# Mutating an antibody Fv against an HTH psq-type protein

The target is an HTH psq-type domain-containing protein from Bacillaceae.

Target sequence: MNLKYDWEQAERYFIGSGEESGLTLKDTSEQFNIPYQTVRRYAAAHKWHSRRYRAWIKKKHGMEFEDHLKALHDEVMNGG

Starting Fv, numbered sequentially along each chain: VH: EVTLKESGPALVKPTQTLTLTCTFSGFSLSTRGVGVGWIRQPPGKALEWLANIFWDDDKYYNPSLKNRLTISKDTSKNQVVLTMTNMDPVDTATYYCARLLLRVMYVWGQGTMVTVSS VL: DIQMTQSPSSLSASVGDRVTITCLASEDIDIFLAWYQQKPGKAPKLLIYAVDYLGSGVPSRFSGSGSGTDYTLTISSLQPEDFATYYCQQGVYPPLTFGGGTKVEIK

Predicted complex (target, then binder):
């Protein structure tokens, strides 16, 4: 745990905002007073974009990411 | 065989509204997760994503163009329609529609060239 | 926006050469990386999706690799039909963005 910054709240803010919010890493940097490059490194290391998108897929499509990826594979091989 | 074909005017004048139709066969837009997207390519330049519409009618637009773009579908006609307002010469490009899942464009139409000039 | 930077912008190589094209993302894009091949006057064609899965009918001489922000397309033995422009594309976060392209010319 990085005691200098409240990463748990920052992460909850970004990932919990949902894909459609348009909320950015720069917005998160400003909200939590964390340097932007520091947020970018932490977000990359902790897969914030991927985790937010996967959560949104589950919410909007009713599928786990892995099932959705299997569907893509089937569509690529059978539909195209 | 899955196919998509773009149709619309080859020439529009500045300020006019462009309407492009993507007609497809060999698949349905009712399949969960599937969408159709529009991508354009100015002559000699890179690809630019414009908009997506999905089986559940969710719509996503490139934010740099969102006030100019409208995407819709007619599942019974196997068509997706893109409308782009206030055309400018910088919008001259080949416009493609593509079938997609997980934001991967895995089948593309042949493209249609749209020239914007006086 | 996630910026995709491809290198090189162009290259010339001989039939049989190993060709490597690099795509650098401005932010982590995880598995959400695809490659497209476009021949002159033609629509793009899906080559690779999810970093390393081959598209339909794509020869095994094509492969993809990478993670995080650094991704690579490799052609293990260049063929004359591989003359094309190659684009990477991220799909993790809208707007969906493409690299500037890499034009591959046969010597």
């Amino acid at each position: 745990m990085n005691l200098k910054y409240d990463w748990e709240q920052a992460e909850r803010y970004f990932i919990g905002s949902g894909e459609e919010s348009g909320l950015t890493l720069k917005d998160t940097s400003e909200q939590f007073n964390i340097p932007y490059q520091t947020v970018r490194r932490y977000a990359a290391a902790h897969k914030w974009h991927s985790r937010r998108y996967r959560a949104w897929i589950k919410k909007k499509h009713g599928m786990e990411f892995e099932d959705h990826l299997k569907a893509l594979h089937d569509e690529v091989m059978n539909g195209g | 065989e899955v196919t998509l074909k773009e149709s619309g005017p080859a020439l529009v004048k500045p300020t006019q509204t462009l309407t492009l139709t993507c007609t497809f066969s060999g698949f349905s837009l009712s399949t969960r997760g599937v969408g159709v997207g529009w991508i354009r390519q100015p002559p000699g330049k890179a690809l630019e994503w414009l908009a997506n519409i999905f089986w559940d009618d969710d719509k996503y637009y490139n934010p740099s163009l969102k006030n100019r773009l409208t995407i819709s579908k007619d599942t019974s006609k196997n068509q997706v329609v893109l409308t782009m307002t206030n055309m400018d010469p910088v919008d001259t490009a080949t416009y493609y529609c593509a079938r997609l899942l997980l934001r991967v464009m895995y089948v593309w139409g042949q493209g249609t060239m749209v020239t914007v000039s006086s | 926006d996630i910026q995709m930077t491809q290198s090189p912008s162009s290259l010339s190589a001989s039939v049989g050469d190993r060709v490597t094209i690099t795509c650098l993302a401005s932010e982590d894009i995880d598995i959400f990386l695809a490659w497209y091949q476009q021949k002159p006057g033609k629509a793009p064609k899906l080559l690779i999706y999810a970093v390393d899965y081959l598209g339909s009918g794509v020869p095994s001489r094509f492969s993809g690799s990478g993670s995080g922000t650094d991704y690579t397309l490799t052609i293990s033995s260049l063929q004359p039909e591989d003359f094309a422009t190659y684009y990477c594309q991220q799909g993790v976060y809208p707007p969906l963005t493409f690299g500037g392209g890499t034009k591959v010319e046969i010597k």

All structures and binding effects here are computed predictions, and none has been tested by experiment.

## The CDR loops and the target surface from K47 to H61

VH R103 forms a salt bridge with target E19 and rests on target Y53, VL G55 grazes target V76 and M77, and VL Y93 lies against target H49. How should VH R103Y with VL G55A/Y93S rank against the starting Fv in predicted binding?

Result: Above it, and this variant becomes the parent sequence. VH Y103 lies against the target's Y53 and W56, VL S93 hydrogen-bonds to its R52, and VL A55 still grazes its V76. Aromatic packing and the new bond may both help, but no mutation is isolated.

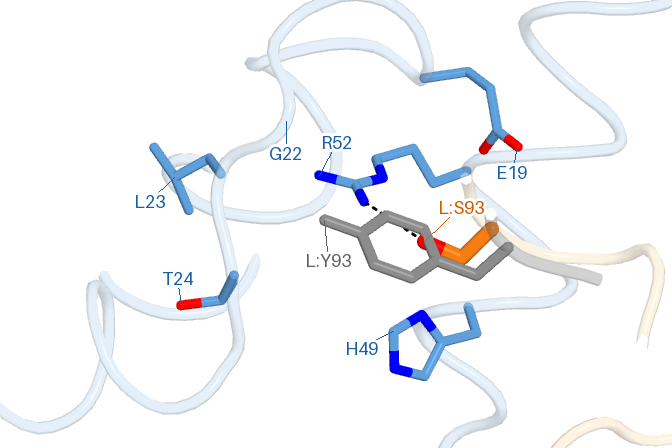
VL Y93S near target H49 and R52, with the old side chain gray, the new one orange and target residues blue. In every panel, a dashed line is a polar contact in that particular model; only those that persist from model to model count as bonds in the text.

On the target, VH R32 bonds to the H61 backbone, VL D30 pairs with K47 and R54 and bonds to S50, and VL V92 touches H49 and Y53. Is VH R32G with VL D30F/V92F a better, worse or equivalent predicted binder?

Result: Far worse, so the parent sequence stays. No reliable pose emerges, though lost polar contacts are a plausible cause.

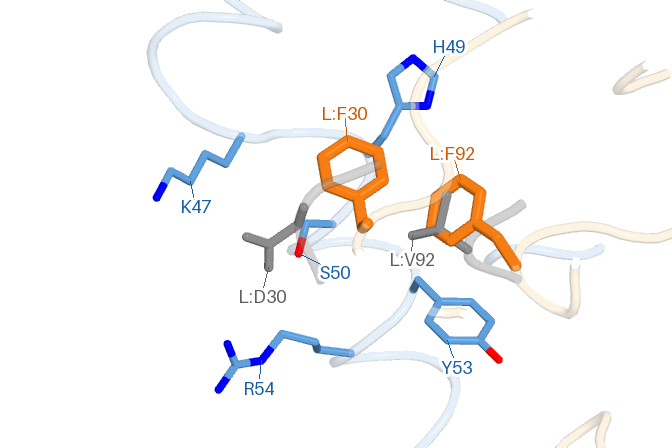
VL D30F/V92F beside target K47, H49, S50, Y53 and R54.

Is any binding penalty predicted for VL D30W alone, which replaces the partner of target K47, S50 and R54?

Result: Yes, a large one. Tryptophan lies against target S50, R54 and F65 but makes no salt bridges. This basic patch apparently prefers a carboxylate to aromatic bulk.

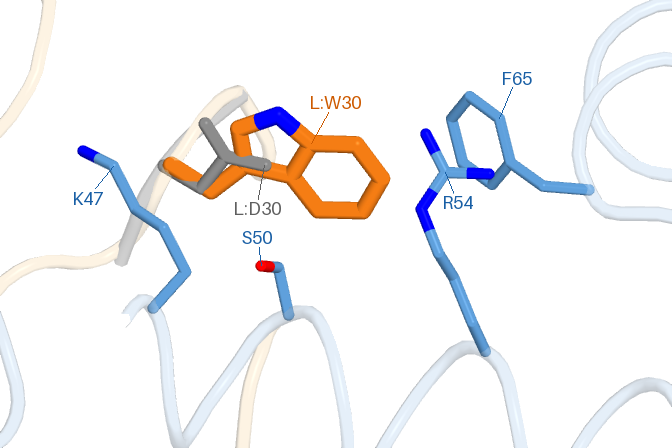
VL D30W among target K47, S50, R54 and F65.

VH R32 bonds to the backbone of target H61, and VH W55 covers target K60 and H61. Does VH R32Y/W55S push predicted affinity up or down?

Result: Neither, it seems, and the variant is set aside. Tyrosine touches both target residues and bonds to the K60 backbone, perhaps compensating for serine, which finds no stable contact.

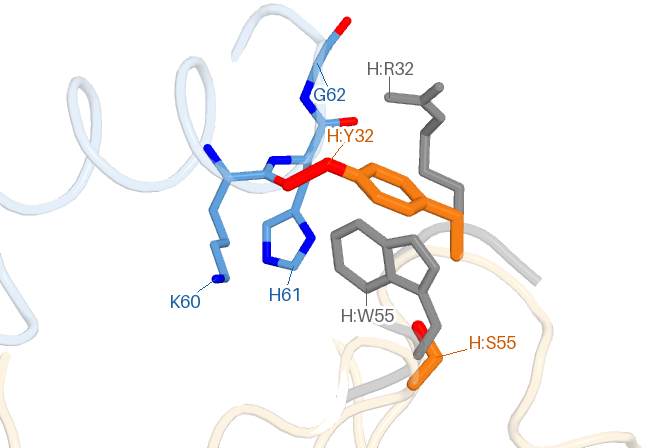
VH R32Y/W55S beside target K60, H61 and G62.

## Around CDR-H3 and the neighboring VL surface

VH L101 touches target L72, while VH Y106 contacts target L72, E75 and V76 and hydrogen-bonds to E75. What would you anticipate for binding with VH L101Y/Y106M?

Result: A predicted improvement, and both mutations join the parent sequence. VH Y101 reaches target H68 as well as L72, and VH M106 retains the L72 contact. The new ring may cover this helix better, although either mutation could be responsible.

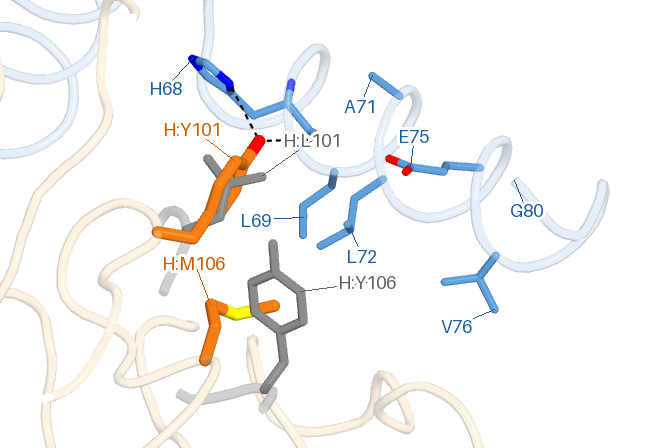
VH L101Y/Y106M along target H68, L72, E75 and V76.

Framework residue VL Y49 rests on target L69 and L72. Where should VL Y49W rank against the parent sequence in modeled binding?

Result: Level with it, so tyrosine stays. Tryptophan touches the same leucines, and its larger ring seems to add nothing.

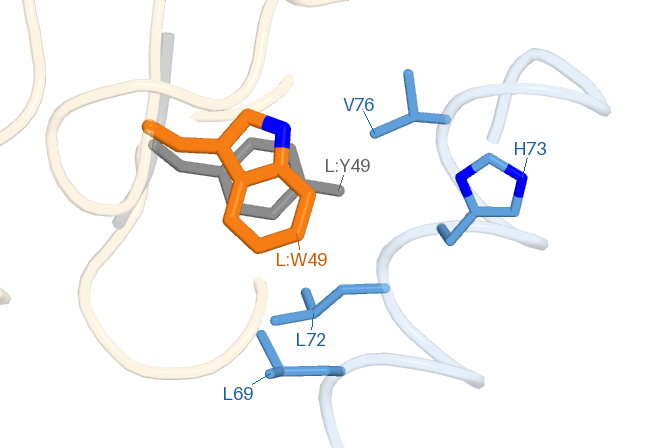
VL Y49W near target L69, L72, H73 and V76.

VH F54 contacts target W56 and K60, VH L102 meets target I57, H61 and F65, and VL Y49 touches target L69 and L72. Is VH F54E/L102R with VL Y49L expected to bind better, worse or equally well?

Result: Far worse. The complex cannot be modeled with confidence. Placing charges against largely nonpolar surfaces may be costly, but the individual effects are unknown.

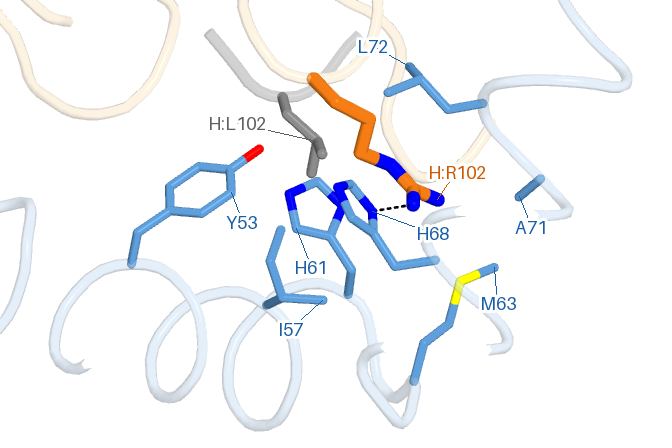
VH L102R near target Y53, I57, H61 and H68.

VH Y103 hydrogen-bonds to target E19 and lies against target Y53 and W56. Does VH Y103W carry any predicted binding penalty?

Result: None, and no bonus either, so tyrosine is retained. Tryptophan preserves those side-chain contacts, suggesting that either hydrogen-bonding aromatic suits the site.

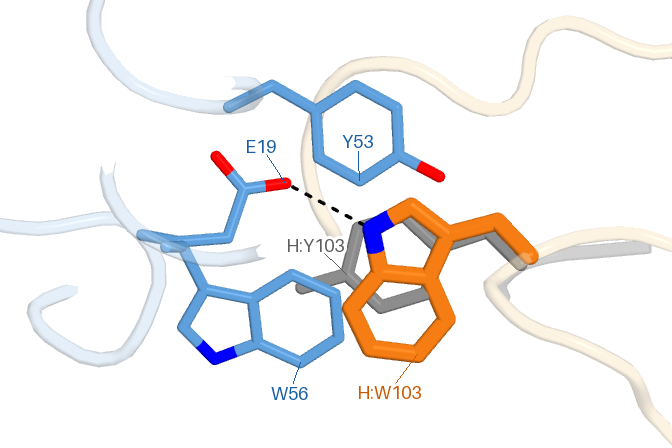
VH Y103W with target E19, Y53 and W56.

VL V92 sits against target H49 and Y53. Would you expect VL V92E to move affinity up or down?

Result: Sharply down in the prediction, with no dependable pose. A carboxylate probably pays too much to shed water beside these rings.

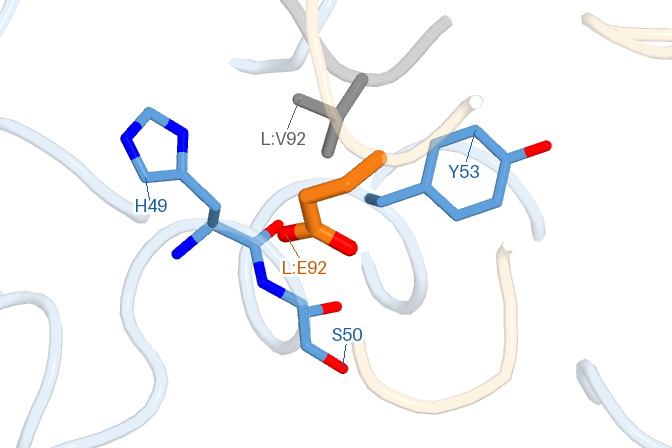
VL V92E beside target H49, S50 and Y53.

VH L102 contacts target I57, H61 and F65. If you try VH L102G, what binding outcome do you anticipate?

Result: A predicted improvement, and glycine enters the parent sequence. It only skims the target, but VH R32 gains a hydrogen bond to the target backbone at K59, and VH R99 gains one at G80. Removing the side chain may let neighboring residues settle closer.

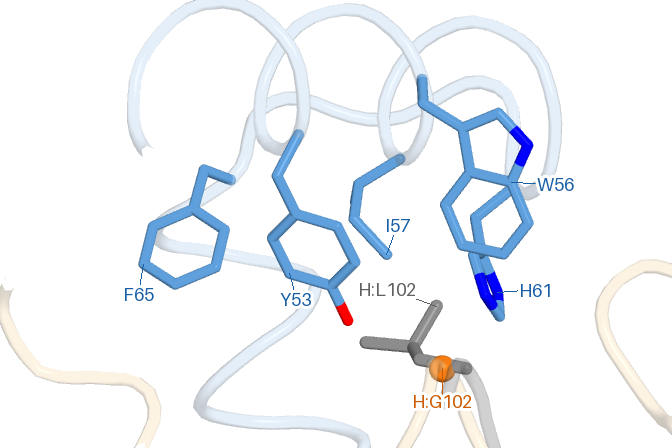
VH L102G among target Y53, W56, I57, H61 and F65.

## CDR-H1, CDR-H2 and the VL loops

VH R32 now bonds to the target backbone at K59, K60 and H61, while VL D30 engages target S50 and R54. How does VH R32Y with VL D30S rank in predicted binding?

Result: Below the parent sequence. Tyrosine bonds to the backbone of target G62 instead, and serine only brushes target K47 and S50. Because VH R32Y was tolerated in an earlier pairing, the lost salt bridge is a reasonable suspect, though arginine now has more bonds to lose.

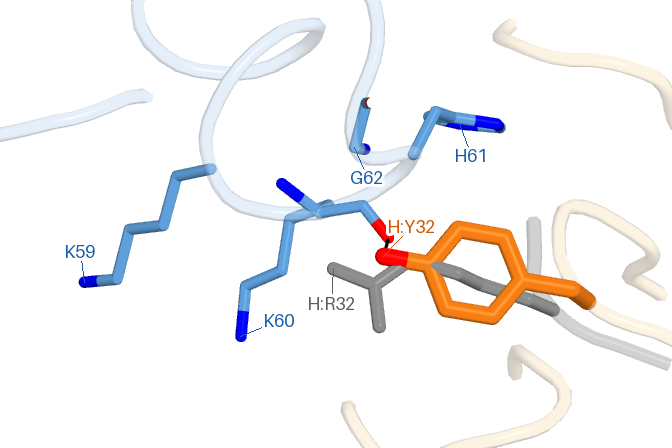
VH R32Y beside target K59, K60, H61 and G62.

VH G33 grazes target K60 and H61, VH F54 touches target W56, and VL D28 contacts target A44 and pairs with K47. Evaluate VH G33W/F54V with VL D28W: better, worse or equivalent?

Result: A far worse predicted binder. VH W33 reaches target I57, H61, M63 and H68, but VH V54 loses steady contact, VL W28 touches target K47 without a salt bridge, and VH R32 loses some backbone bonds. The added bulk apparently cannot repay these losses.

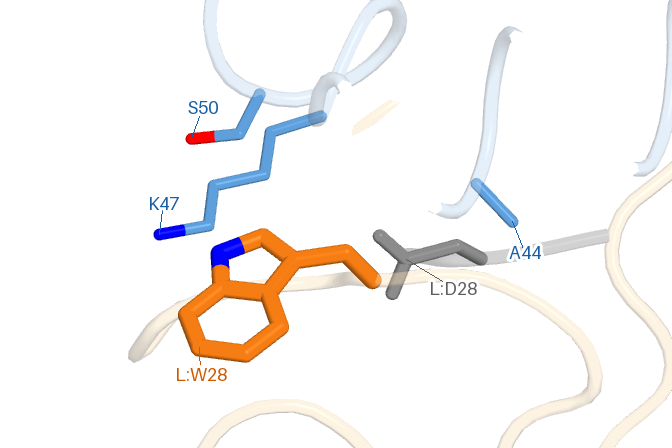
VL D28W near target A44, K47 and S50.

VL S93 hydrogen-bonds to target R52. Is there any computed binding penalty from VL S93H?

Result: Yes, a penalty. Histidine keeps that bond and adds contacts with target G22 and H49, so its own contacts do not explain the decline. Elsewhere, VH R32 loses its bond to target K59.

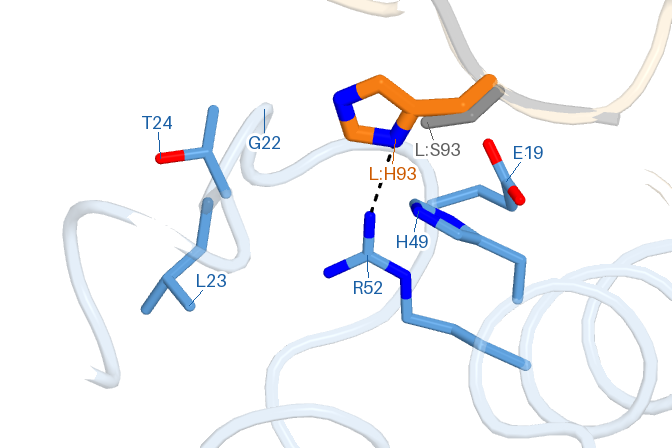
VL S93H near target G22, H49 and R52.

## The CDR3 loops and their flanks

VH Y101 spans target H61, H68, A71, L72 and E75. VL F32 covers target S50, Y53, R54 and F65, and VL V92 touches target H49 and Y53. Does VH Y101R with VL F32T/V92I raise or lower predicted affinity?

Result: It lowers it. Arginine gains a salt bridge to target E75 but covers less of the helix, threonine retains only target Y53, and isoleucine adds target S50. The lost aromatic packing probably outweighs the gains.

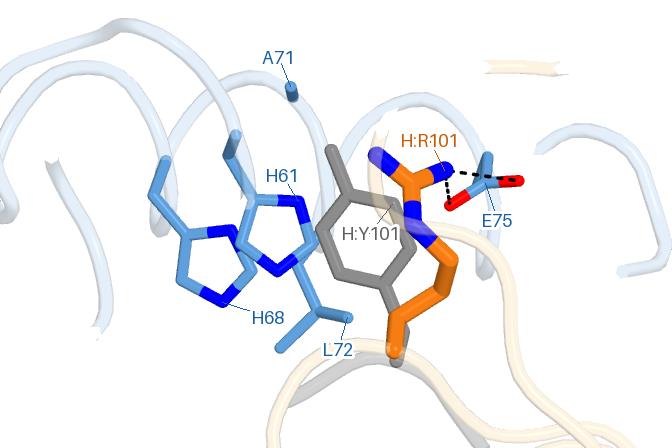
VH Y101R along target H61, H68, A71, L72 and E75.

VH R99 pairs with target E75 and bonds to the G80 backbone, VH V104 touches target L72, and VL Y49 contacts target L72, H73 and V76. What would you expect from VH R99H/V104A with VL Y49S?

Result: A steep decline in predicted binding. There is no trustworthy pose to inspect, but the shorter side chains may leave the target's last helix poorly supported.

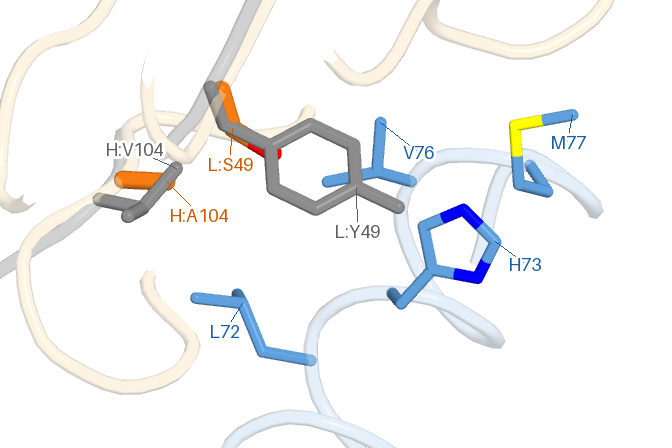
VL Y49S and VH V104A near target L72, H73, V76 and M77.

VH G102 skims the target around I57 and H61, and VL S93 bonds to target R52. Where should restoring the starting residues, VH G102L with VL S93Y, rank in predicted binding?

Result: Far below the parent sequence. Leucine contacts target I57, H61, F65 and H68, while tyrosine bonds to the target G22 backbone instead of R52. VH R32 again loses its bond to target K59. Small residues at these sites seem to allow a better overall fit.

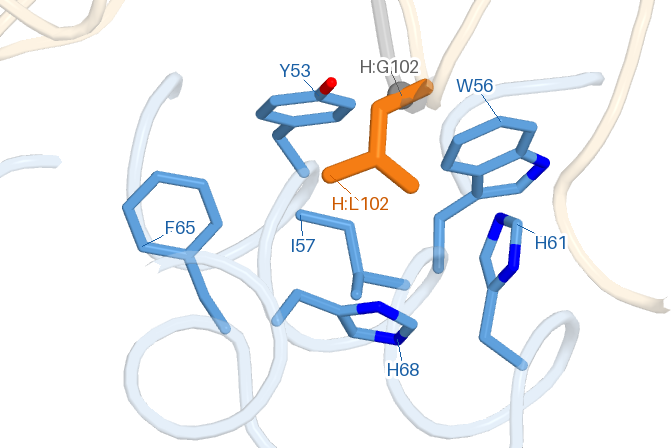
VH G102L among target I57, H61, F65 and H68.

VH Y101 spans the target from H61 to E75, VH Y103 bonds to target E19, and VL F32 covers target S50, Y53, R54 and F65. Is VH Y101F/Y103F with VL F32T a better, worse or equivalent predicted binder?

Result: Worse. VH F101 keeps its contacts, but VH F103 loses target E19, VL T32 retains only target Y53, and VL D30 releases target S50 and R54. Both variants containing VL F32T decline, which suggests that its ring matters without proving it.

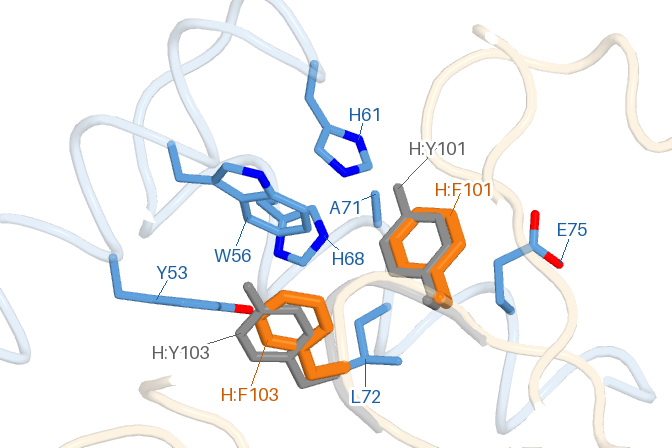
VH Y101F/Y103F with target Y53, W56, H68, L72 and E75.

VH R32 bonds to the target backbone from K59 to H61. VL E27 touches target L25 and R40 and bonds to target Y36 and H49. Which way does VH R32E with VL E27D move predicted affinity?

Result: Down. VL D27 gains a salt bridge to target R40 but loses glutamate's hydrogen bonds, and VH E32 scarcely reaches the target. Lost bonds at either site could account for the drop.

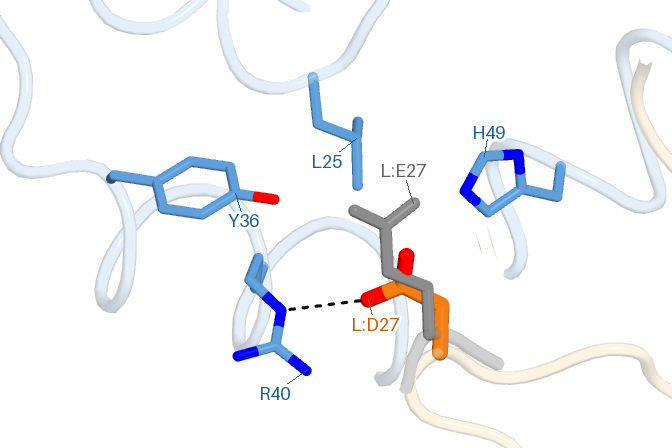
VL E27D among target L25, Y36, R40 and H49.

## The whole interface

The best design carries VH L101Y/L102G/R103Y/Y106M and VL G55A/Y93S. It is predicted to bind far better than the starting Fv, with a confidently modeled interface.

Final sequence: VH: EVTLKESGPALVKPTQTLTLTCTFSGFSLSTRGVGVGWIRQPPGKALEWLANIFWDDDKYYNPSLKNRLTISKDTSKNQVVLTMTNMDPVDTATYYCARLYGYVMMVWGQGTMVTVSS VL: DIQMTQSPSSLSASVGDRVTITCLASEDIDIFLAWYQQKPGKAPKLLIYAVDYLASGVPSRFSGSGSGTDYTLTISSLQPEDFATYYCQQGVSPPLTFGGGTKVEIK

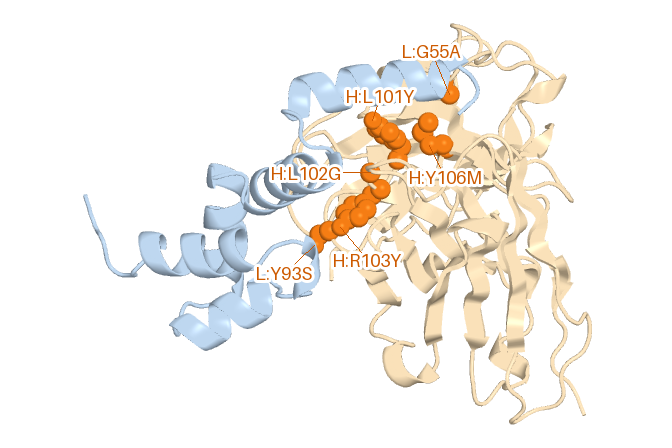
The final complex, with the target pale blue, the binder pale orange and side chains that differ from the start as orange spheres.

The predictions favor aromatic rings against the target's helices: VH Y101 along target H68 to E75, tyrosine or tryptophan at VH 103 beside target E19, Y53 and W56, either ring at VL 49 near target L72, and probably VL F32 on target Y53 and F65. They also favor glycine at VH 102, serine at VL 93 and nonpolar valine at VL 92.

Around this core, the models favor keeping the charged residues. VL D30 facing target R54 has the clearest support. Combined mutations also point to VL D28 at target K47, VH R99 at target E75 and VH R32 along the target backbone from K59 to H61.

The predictions discourage trading those aspartates for bulky rings, placing an acid at VL 92, or enlarging VH 102 and VL 93, where extra contacts come with weaker modeled binding.